# Fitting a minibinder to nuclear export factor GLE1

The surface this binder covers on its target, nuclear export factor GLE1 from Hyphomicrobiales, is made of strands and adjoining loops. The strands display many charged side chains, while a valine, a proline and an isoleucine form a small nonpolar patch. The binder is a helical protein of 63 residues. All structures and outcomes described here come from computation, not from experiment.

Target sequence: MPRRRVGIAMAAYAAVAAIGGPAAAHVSLQPNEAVSGGYFQTALSVPHGCDGTATRAVRVKIPDGVLSVKPQMKPGWSIEIKTRKIEGEQPKLHGKTITETVDEVAWRGGPLPDAFYDTFGLVMKLPDAAGKTLSFPVVQECEKGVHRWIEIPAAGQAPDALKEPAPTLRLKPKAP

Starting binder sequence: MNPLNDSDKVMQERHPDFMAKFQAADAAARQSPEHDEEYSAAFDEYLRLFRNDPEFQRQLAAR

The two are predicted to dock like this:
């Protein structure tokens, strides 16, 4: 019965079904690569809620060495900024010693319905640490449920195997 | 109350006394922003326990 090429038709349907795969569902930084040491603009991309319910809060922890963090204003969301003291060697920026830095930024409100994606913008000053990858742990709170985007690959583990990886930012060398 | 995700289930199993304190801080912060500082501090500890407990990451990956 060669009337139907079921394998070929099923492969075509499989390709269509793969367009919305789980890797596209992660909270991530966009862009997620930057020149080391410079000022940088990025955003957290939030592609869905929790089990079909809307996102009501997005909280991001700012890793050590990242300075001058400002969240983007966002209508319908209130924004909270928590700082911490810098322990150990304190950096200088524009001739001033920096003793406190942004620790966490939180957007609360929306809601961001599950059917839509949105972005939560950040500007920052990056450390001079070419070759490093920074992790930005995120908590995404929904009307029901929570995603904790905190996983970091173990040595040798592929990052795309993680279910809820922390968003990352890879630092590139400065151009000559 | 929010349903427990996989990392919260592992935290509950491995560090139940801390998880009880964390859930209280989370519930308080959801009711009023005046408790956001307490929640943020509790989440710092959550991340520290996650980072410093290699069995935590193994158990989470197994789910």

The binder's third helix makes much of the contact, reaching from the target's Arg59, Lys61 and Lys82 to the nonpolar Pro137, Val139 and Ile150. Its first and second helices meet the target's Arg148. Each trial makes an edit to the working design, meaning the best one so far, and is judged against it.

## Around the target's Glu141 and Arg148

Trial 1 changes the binder's aspartate 26 to glutamine, and predicted affinity stays about the same. Asp26, in the second helix, sits near the like charge of the target's Glu141. Gln26 removes that pairing and hydrogen bonds to the target's Arg148. Among other shifts, the binder's Tyr39 moves its hydrogen bond from Arg148 to Glu141, so gains and losses may cancel. The edit is not kept.

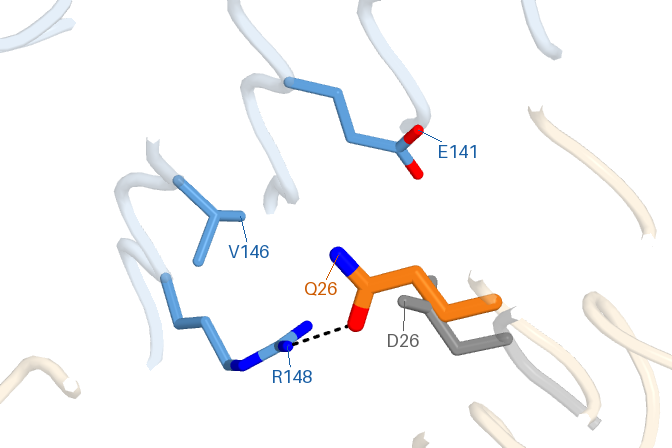
Aspartate 26 (gray) to glutamine (orange), with the target's Glu141, Val146 and Arg148 in blue. In every panel, a dashed line is a polar contact in that particular model; the text goes by what most predictions agree on, which may be fewer bonds.

The short version for trial 2, aspartate 8 to tyrosine: far worse predicted binding. Asp8, in the first helix, lies against the target's Arg148 and forms a salt bridge with it. The tyrosine variant cannot be placed reliably on the target. Lost charge and added bulk are both plausible causes, and Asp8 stays.

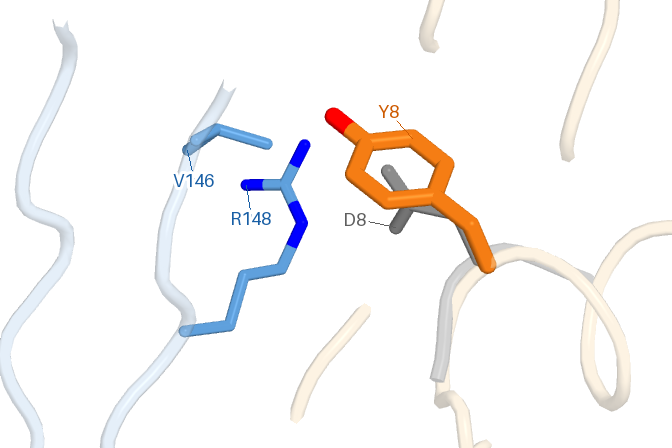
Aspartate 8 to tyrosine, overlaid on the earlier design's pose beside the target's Val146 and Arg148.

Trial 3 examines binding for arginine 30 to glutamate, and the result is a predicted loss relative to the working design. Arg30, in the second helix, rests against the target's Glu141 in a salt bridge. The variant has no dependable binding arrangement, perhaps because an attraction has become a repulsion between acids. The edit is dropped.

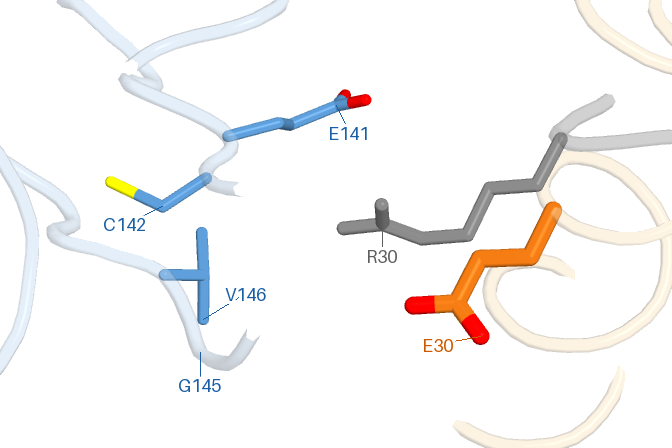
Arginine 30 to glutamate, near the target's Glu141, Cys142, Gly145 and Val146.

Checked in silico, arginine 30 to tyrosine in trial 4 looks like a downgrade. A neutral ring cannot reproduce the salt bridge to the target's Glu141, and this variant's placement is also uncertain. Charge repulsion is therefore unlikely to be the only way to upset this position. Arg30 remains.

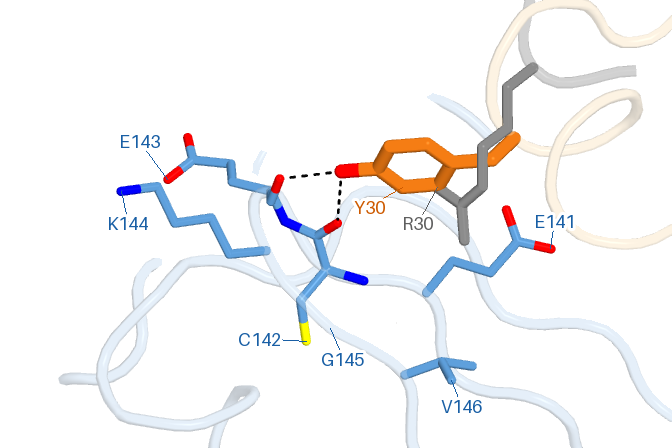
Arginine 30 to tyrosine, beside the target's stretch from Glu141 to Val146.

## Along the target's Ile150 loop

Think of trial 5, tyrosine 46 to arginine, as a large downgrade to predicted binding. Tyr46, in the third helix, leans on the target's Arg148 and Ile150. No trustworthy complex emerges with arginine, which presumably gives up the ring's broad packing surface while bringing a positive charge toward Arg148. The working design keeps Tyr46.

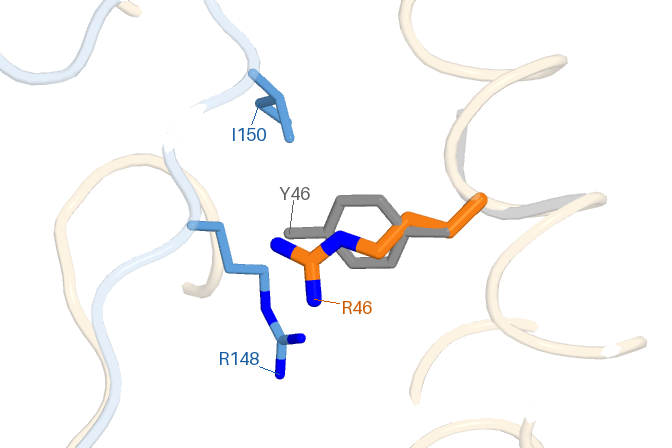
Tyrosine 46 to arginine, overlaid on the earlier design's pose with the target's Arg148 and Ile150.

Trial 6 changes phenylalanine 50 to tyrosine, and predicted affinity goes up sharply. Phe50, a helical turn beyond Tyr46, lies against the target's Ile150 and Glu151. Tyr50 preserves that packing and adds a hydrogen bond to the backbone of the target's Ile152. Loops often leave backbone groups free for a partner, and the added hydroxyl probably helps by reaching one without disturbing the ring's fit. Tyr50 enters the working design.

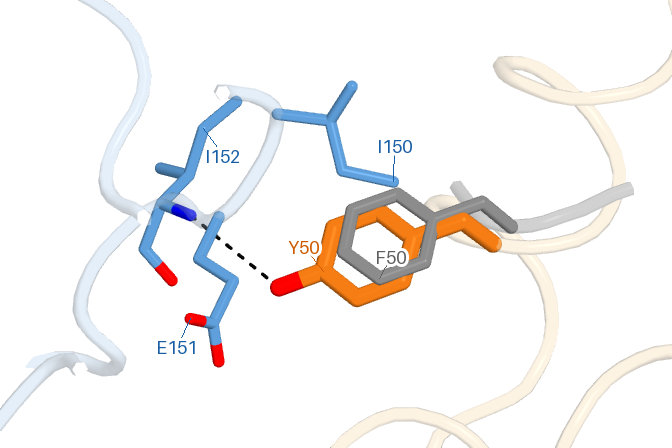
Phenylalanine 50 to tyrosine, against the target's Ile150, Glu151 and Ile152.

## The polar flanks of the interface

The short version for trial 7, aspartate 26 to glutamine with Tyr50 now present: no real change in expected binding. Again a close approach to the target's Glu141 gives way to a hydrogen bond with its Arg148. The binder's Tyr39 also engages Glu141, and the binder's Asp6 gains a salt bridge to the target's Lys163. These additions bring no clear benefit, so Asp26 stays.

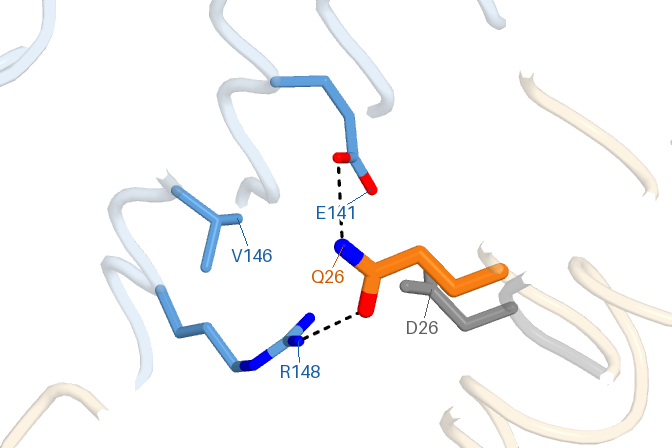
Aspartate 26 to glutamine, shown with the target's Glu141, Val146 and Arg148.

Trial 8 tests leucine 60 to isoleucine, and the result is a loss in modelled binding relative to the working design. Either side chain reaches from the fourth helix to the target's Glu151, and the variant even gains the salt bridge from Asp6 to the target's Lys163. The contacts do not explain the loss, although isoleucine, which branches near the backbone, generally suits helices less well. Leu60 is retained.

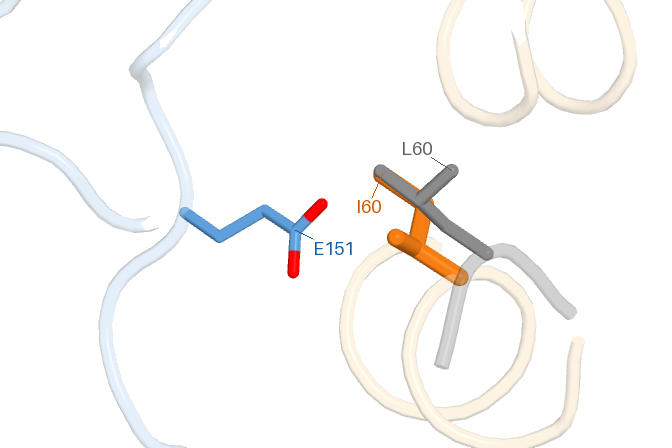
Leucine 60 to isoleucine, next to the target's Glu151.

In silico, trial 9, proline 3 to glutamate, looks like a wash. Pro3, in the binder's opening loop, touches the target's Gly145, whereas Glu3 finds no lasting partner. That suggests the original contact contributes little. The working design is unchanged.

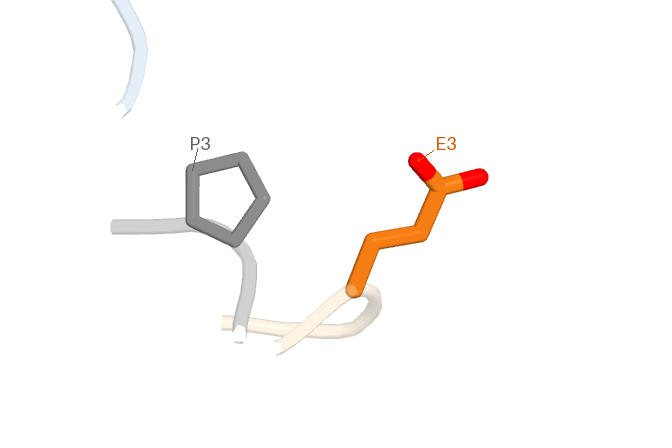
Proline 3 to glutamate, with the old binder overlaid on the new pose and no target residue near enough to draw.

Think of trial 10, arginine 63 to glutamine, as neutral for predicted binding. Arg63, the binder's terminal residue, hydrogen bonds through its backbone to the target's Lys163. Gln63 only grazes that lysine, but the binder's Asp6 picks up a salt bridge to it, which may compensate. The edit is set aside.

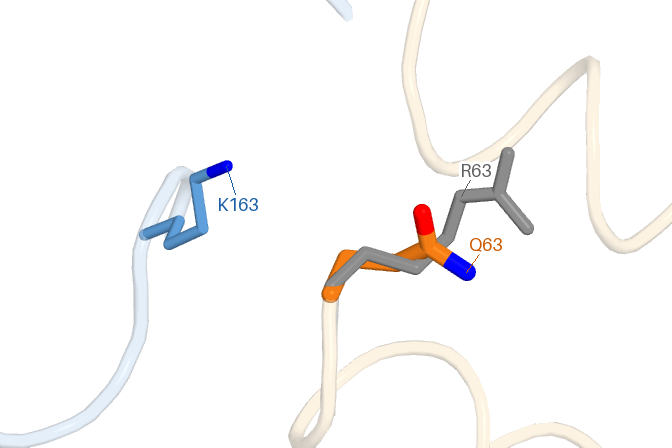
Arginine 63 to glutamine, near the target's Lys163.

Predicted affinity in trial 11, arginine 30 to histidine, stays about level. In the current working design, Arg30 lies against the target's Glu141 and hydrogen bonds to the backbone of its Cys142. His30 hydrogen bonds directly to Glu141. Elsewhere, the binder's Asp36 approaches the target's Lys82 and Glu104, and the binder's Asp8 loses its packing against the target's Arg148. Histidine may partner Glu141 better than glutamate or the larger tyrosine, though those were tried before Tyr50 arrived. Arg30 stays.

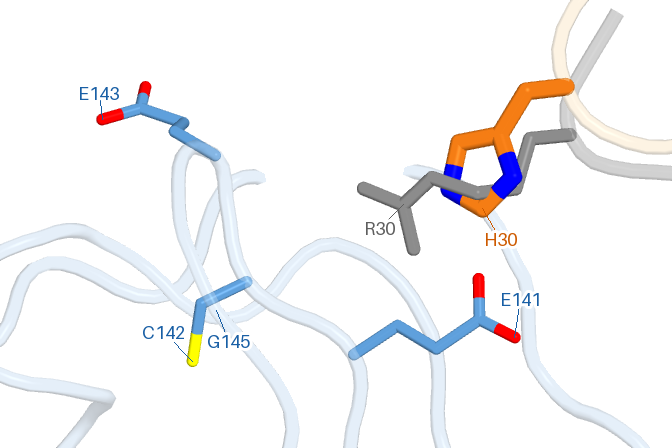
Arginine 30 to histidine, with the target's Glu141, Cys142, Glu143 and Gly145.

The short version for trial 12, aspartate 8 to alanine: binding is predicted to be much weaker. The edit removes the carboxylate that pairs with the target's Arg148, and the binder no longer settles into a credible position. Since both small alanine and large tyrosine fare badly here, the missing charge seems a better explanation than crowding. Asp8 is kept.

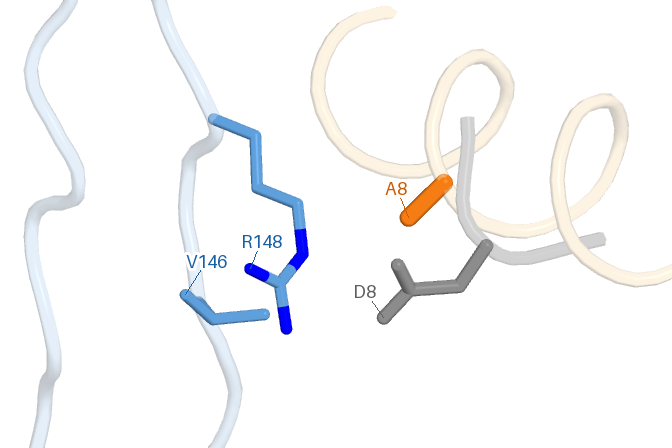
Aspartate 8 to alanine, beside the target's Val146 and Arg148.

## The charged strands

Trial 13 examines binding for glutamate 37 to aspartate, and the result is a predicted gain over the working design. Glu37, early in the third helix, merely rests against the target's Lys82. Asp37 forms a salt bridge with it, as does the binder's neighboring Asp36. The shorter side chain seems to position its charge better, enough to outweigh Asp37 nearing the target's Glu80 and Asp36 nearing the target's Glu104. Asp37 is carried forward.

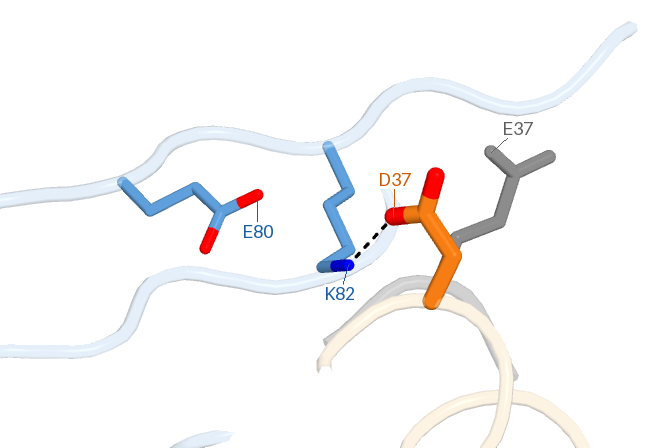
Glutamate 37 to aspartate, with the target's Glu80 and Lys82.

Checked computationally, alanine 29 to tyrosine in trial 14 looks like a draw. Ala29, in the second helix, has no persistent contact with the target. Tyr29 hydrogen bonds to the target's Arg59 and Glu141 and lies against its Arg108 and Glu141. The contacts alone do not explain the flat result, though polar groups must shed water to bond with each other, which can offset the reward. Ala29 remains.

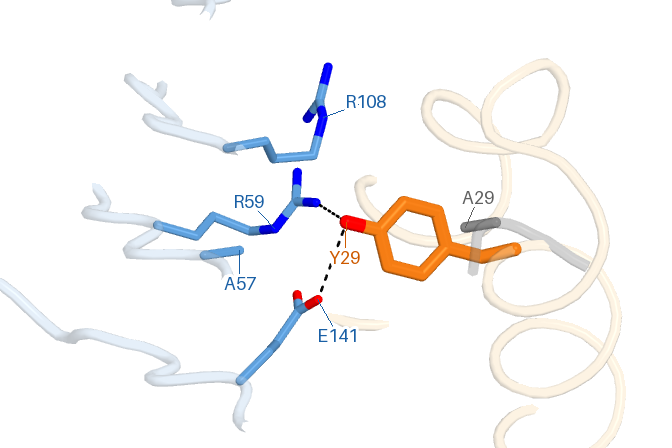
Alanine 29 to tyrosine, among the target's Ala57, Arg59, Arg108 and Glu141.

## The nonpolar patch and its surroundings

Think of trial 15, leucine 47 to tryptophan, as a severe downgrade to expected binding. Leu47, in the third helix, fits against the target's Lys61, Pro137 and Ile150. Trp47 still meets Pro137 and Ile150 but loses Lys61. Its large, rigid ring probably matches this patch poorly, so a bigger hydrophobic side chain need not pack better. The working design keeps Leu47.

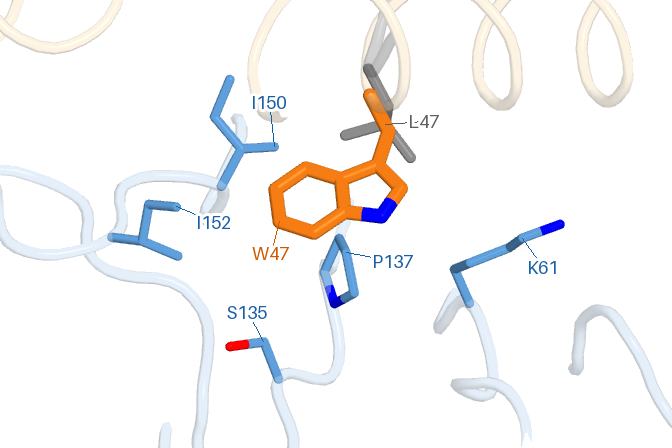
Leucine 47 to tryptophan, with the target's Lys61, Ser135, Pro137, Ile150 and Ile152.

Trial 16 repeats arginine 30 to histidine with Asp37 in place, and predicted affinity is essentially unchanged. Arg30 now only leans on the target's Glu141, while His30 hydrogen bonds to it. The two ways of meeting that acid appear roughly equivalent, and the edit is not adopted.

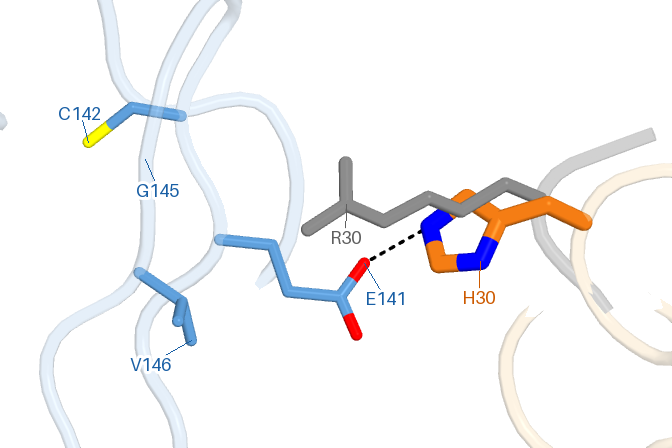
Arginine 30 to histidine, near the target's Glu141, Cys142, Gly145 and Val146.

The short version for trial 17, serine 7 to glutamine: better predicted binding. Ser7, in the first helix, scarcely reaches the target's Arg148 and Ile150. The longer Gln7 lies along Ile150 and hydrogen bonds to the target's Glu151 and to the backbone of Arg148.

Other contacts shift too. The binder's Asp36 and Ser40 gain hydrogen bonds to the target's Lys82, and the binder's Arg51 gains one to the target's Ser135. Meanwhile the binder's Asn5 releases the target's Val146, and the binder's Tyr39 and Tyr46 let go of Arg148. Glutamine's reach plausibly drives the gain, though this wider adjustment may contribute. Gln7 is kept.

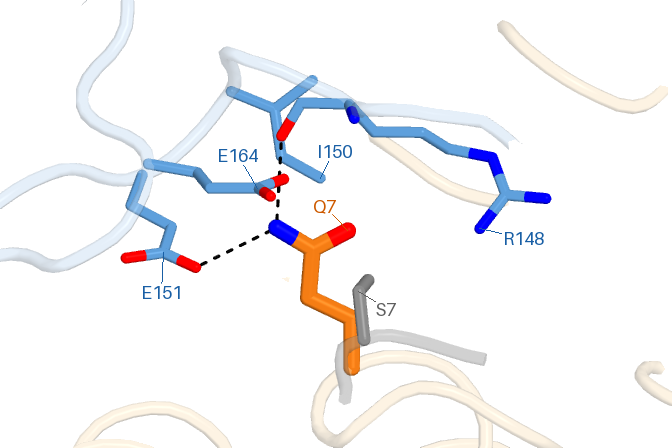
Serine 7 to glutamine, with the target's Arg148, Ile150, Glu151 and Glu164.

## The interface as a whole

The best design overall combines phenylalanine 50 to tyrosine, glutamate 37 to aspartate and serine 7 to glutamine. It is predicted to bind far better than the start, and its interface is modelled with confidence.

Final binder sequence: MNPLNDQDKVMQERHPDFMAKFQAADAAARQSPEHDDEYSAAFDEYLRLYRNDPEFQRQLAAR

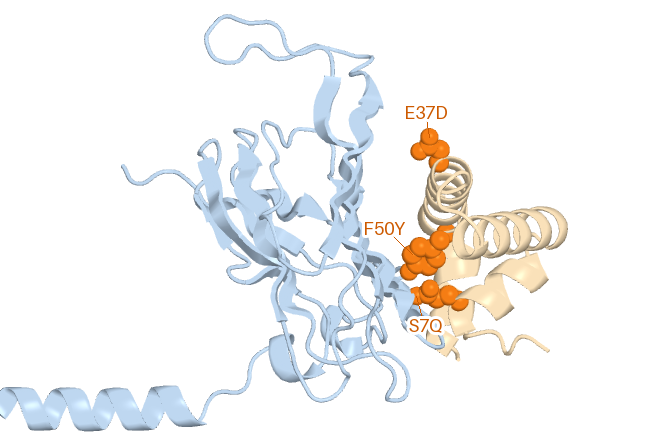
The whole final complex, with the target in pale blue, the binder in pale orange and the side chains that differ from the start as orange spheres.

The predictions favor a binder that surrounds the target's Ile150 with well-fitted side chains: aromatic rings at binder positions 46 and 50 and leucine at 47, accompanied by Phe43, which no trial varies. They also favor polar groups that reach the target's nearby backbone, supplied by tyrosine at 50 and glutamine at 7.

Among charged contacts, they favor aspartate at binder position 8 for the target's Arg148, and aspartate over glutamate at 37 for the target's Lys82. The binder's Asp36 and Asp44 also form salt bridges, though their importance is untested. Binder position 30 accepts arginine or histidine, and the edits tried at 3, 26, 29 and 63 make little difference.

The predictions argue against removing the binder's acid at 8, and against glutamate or tyrosine at 30, arginine at 46, tryptophan at 47 and isoleucine at 60.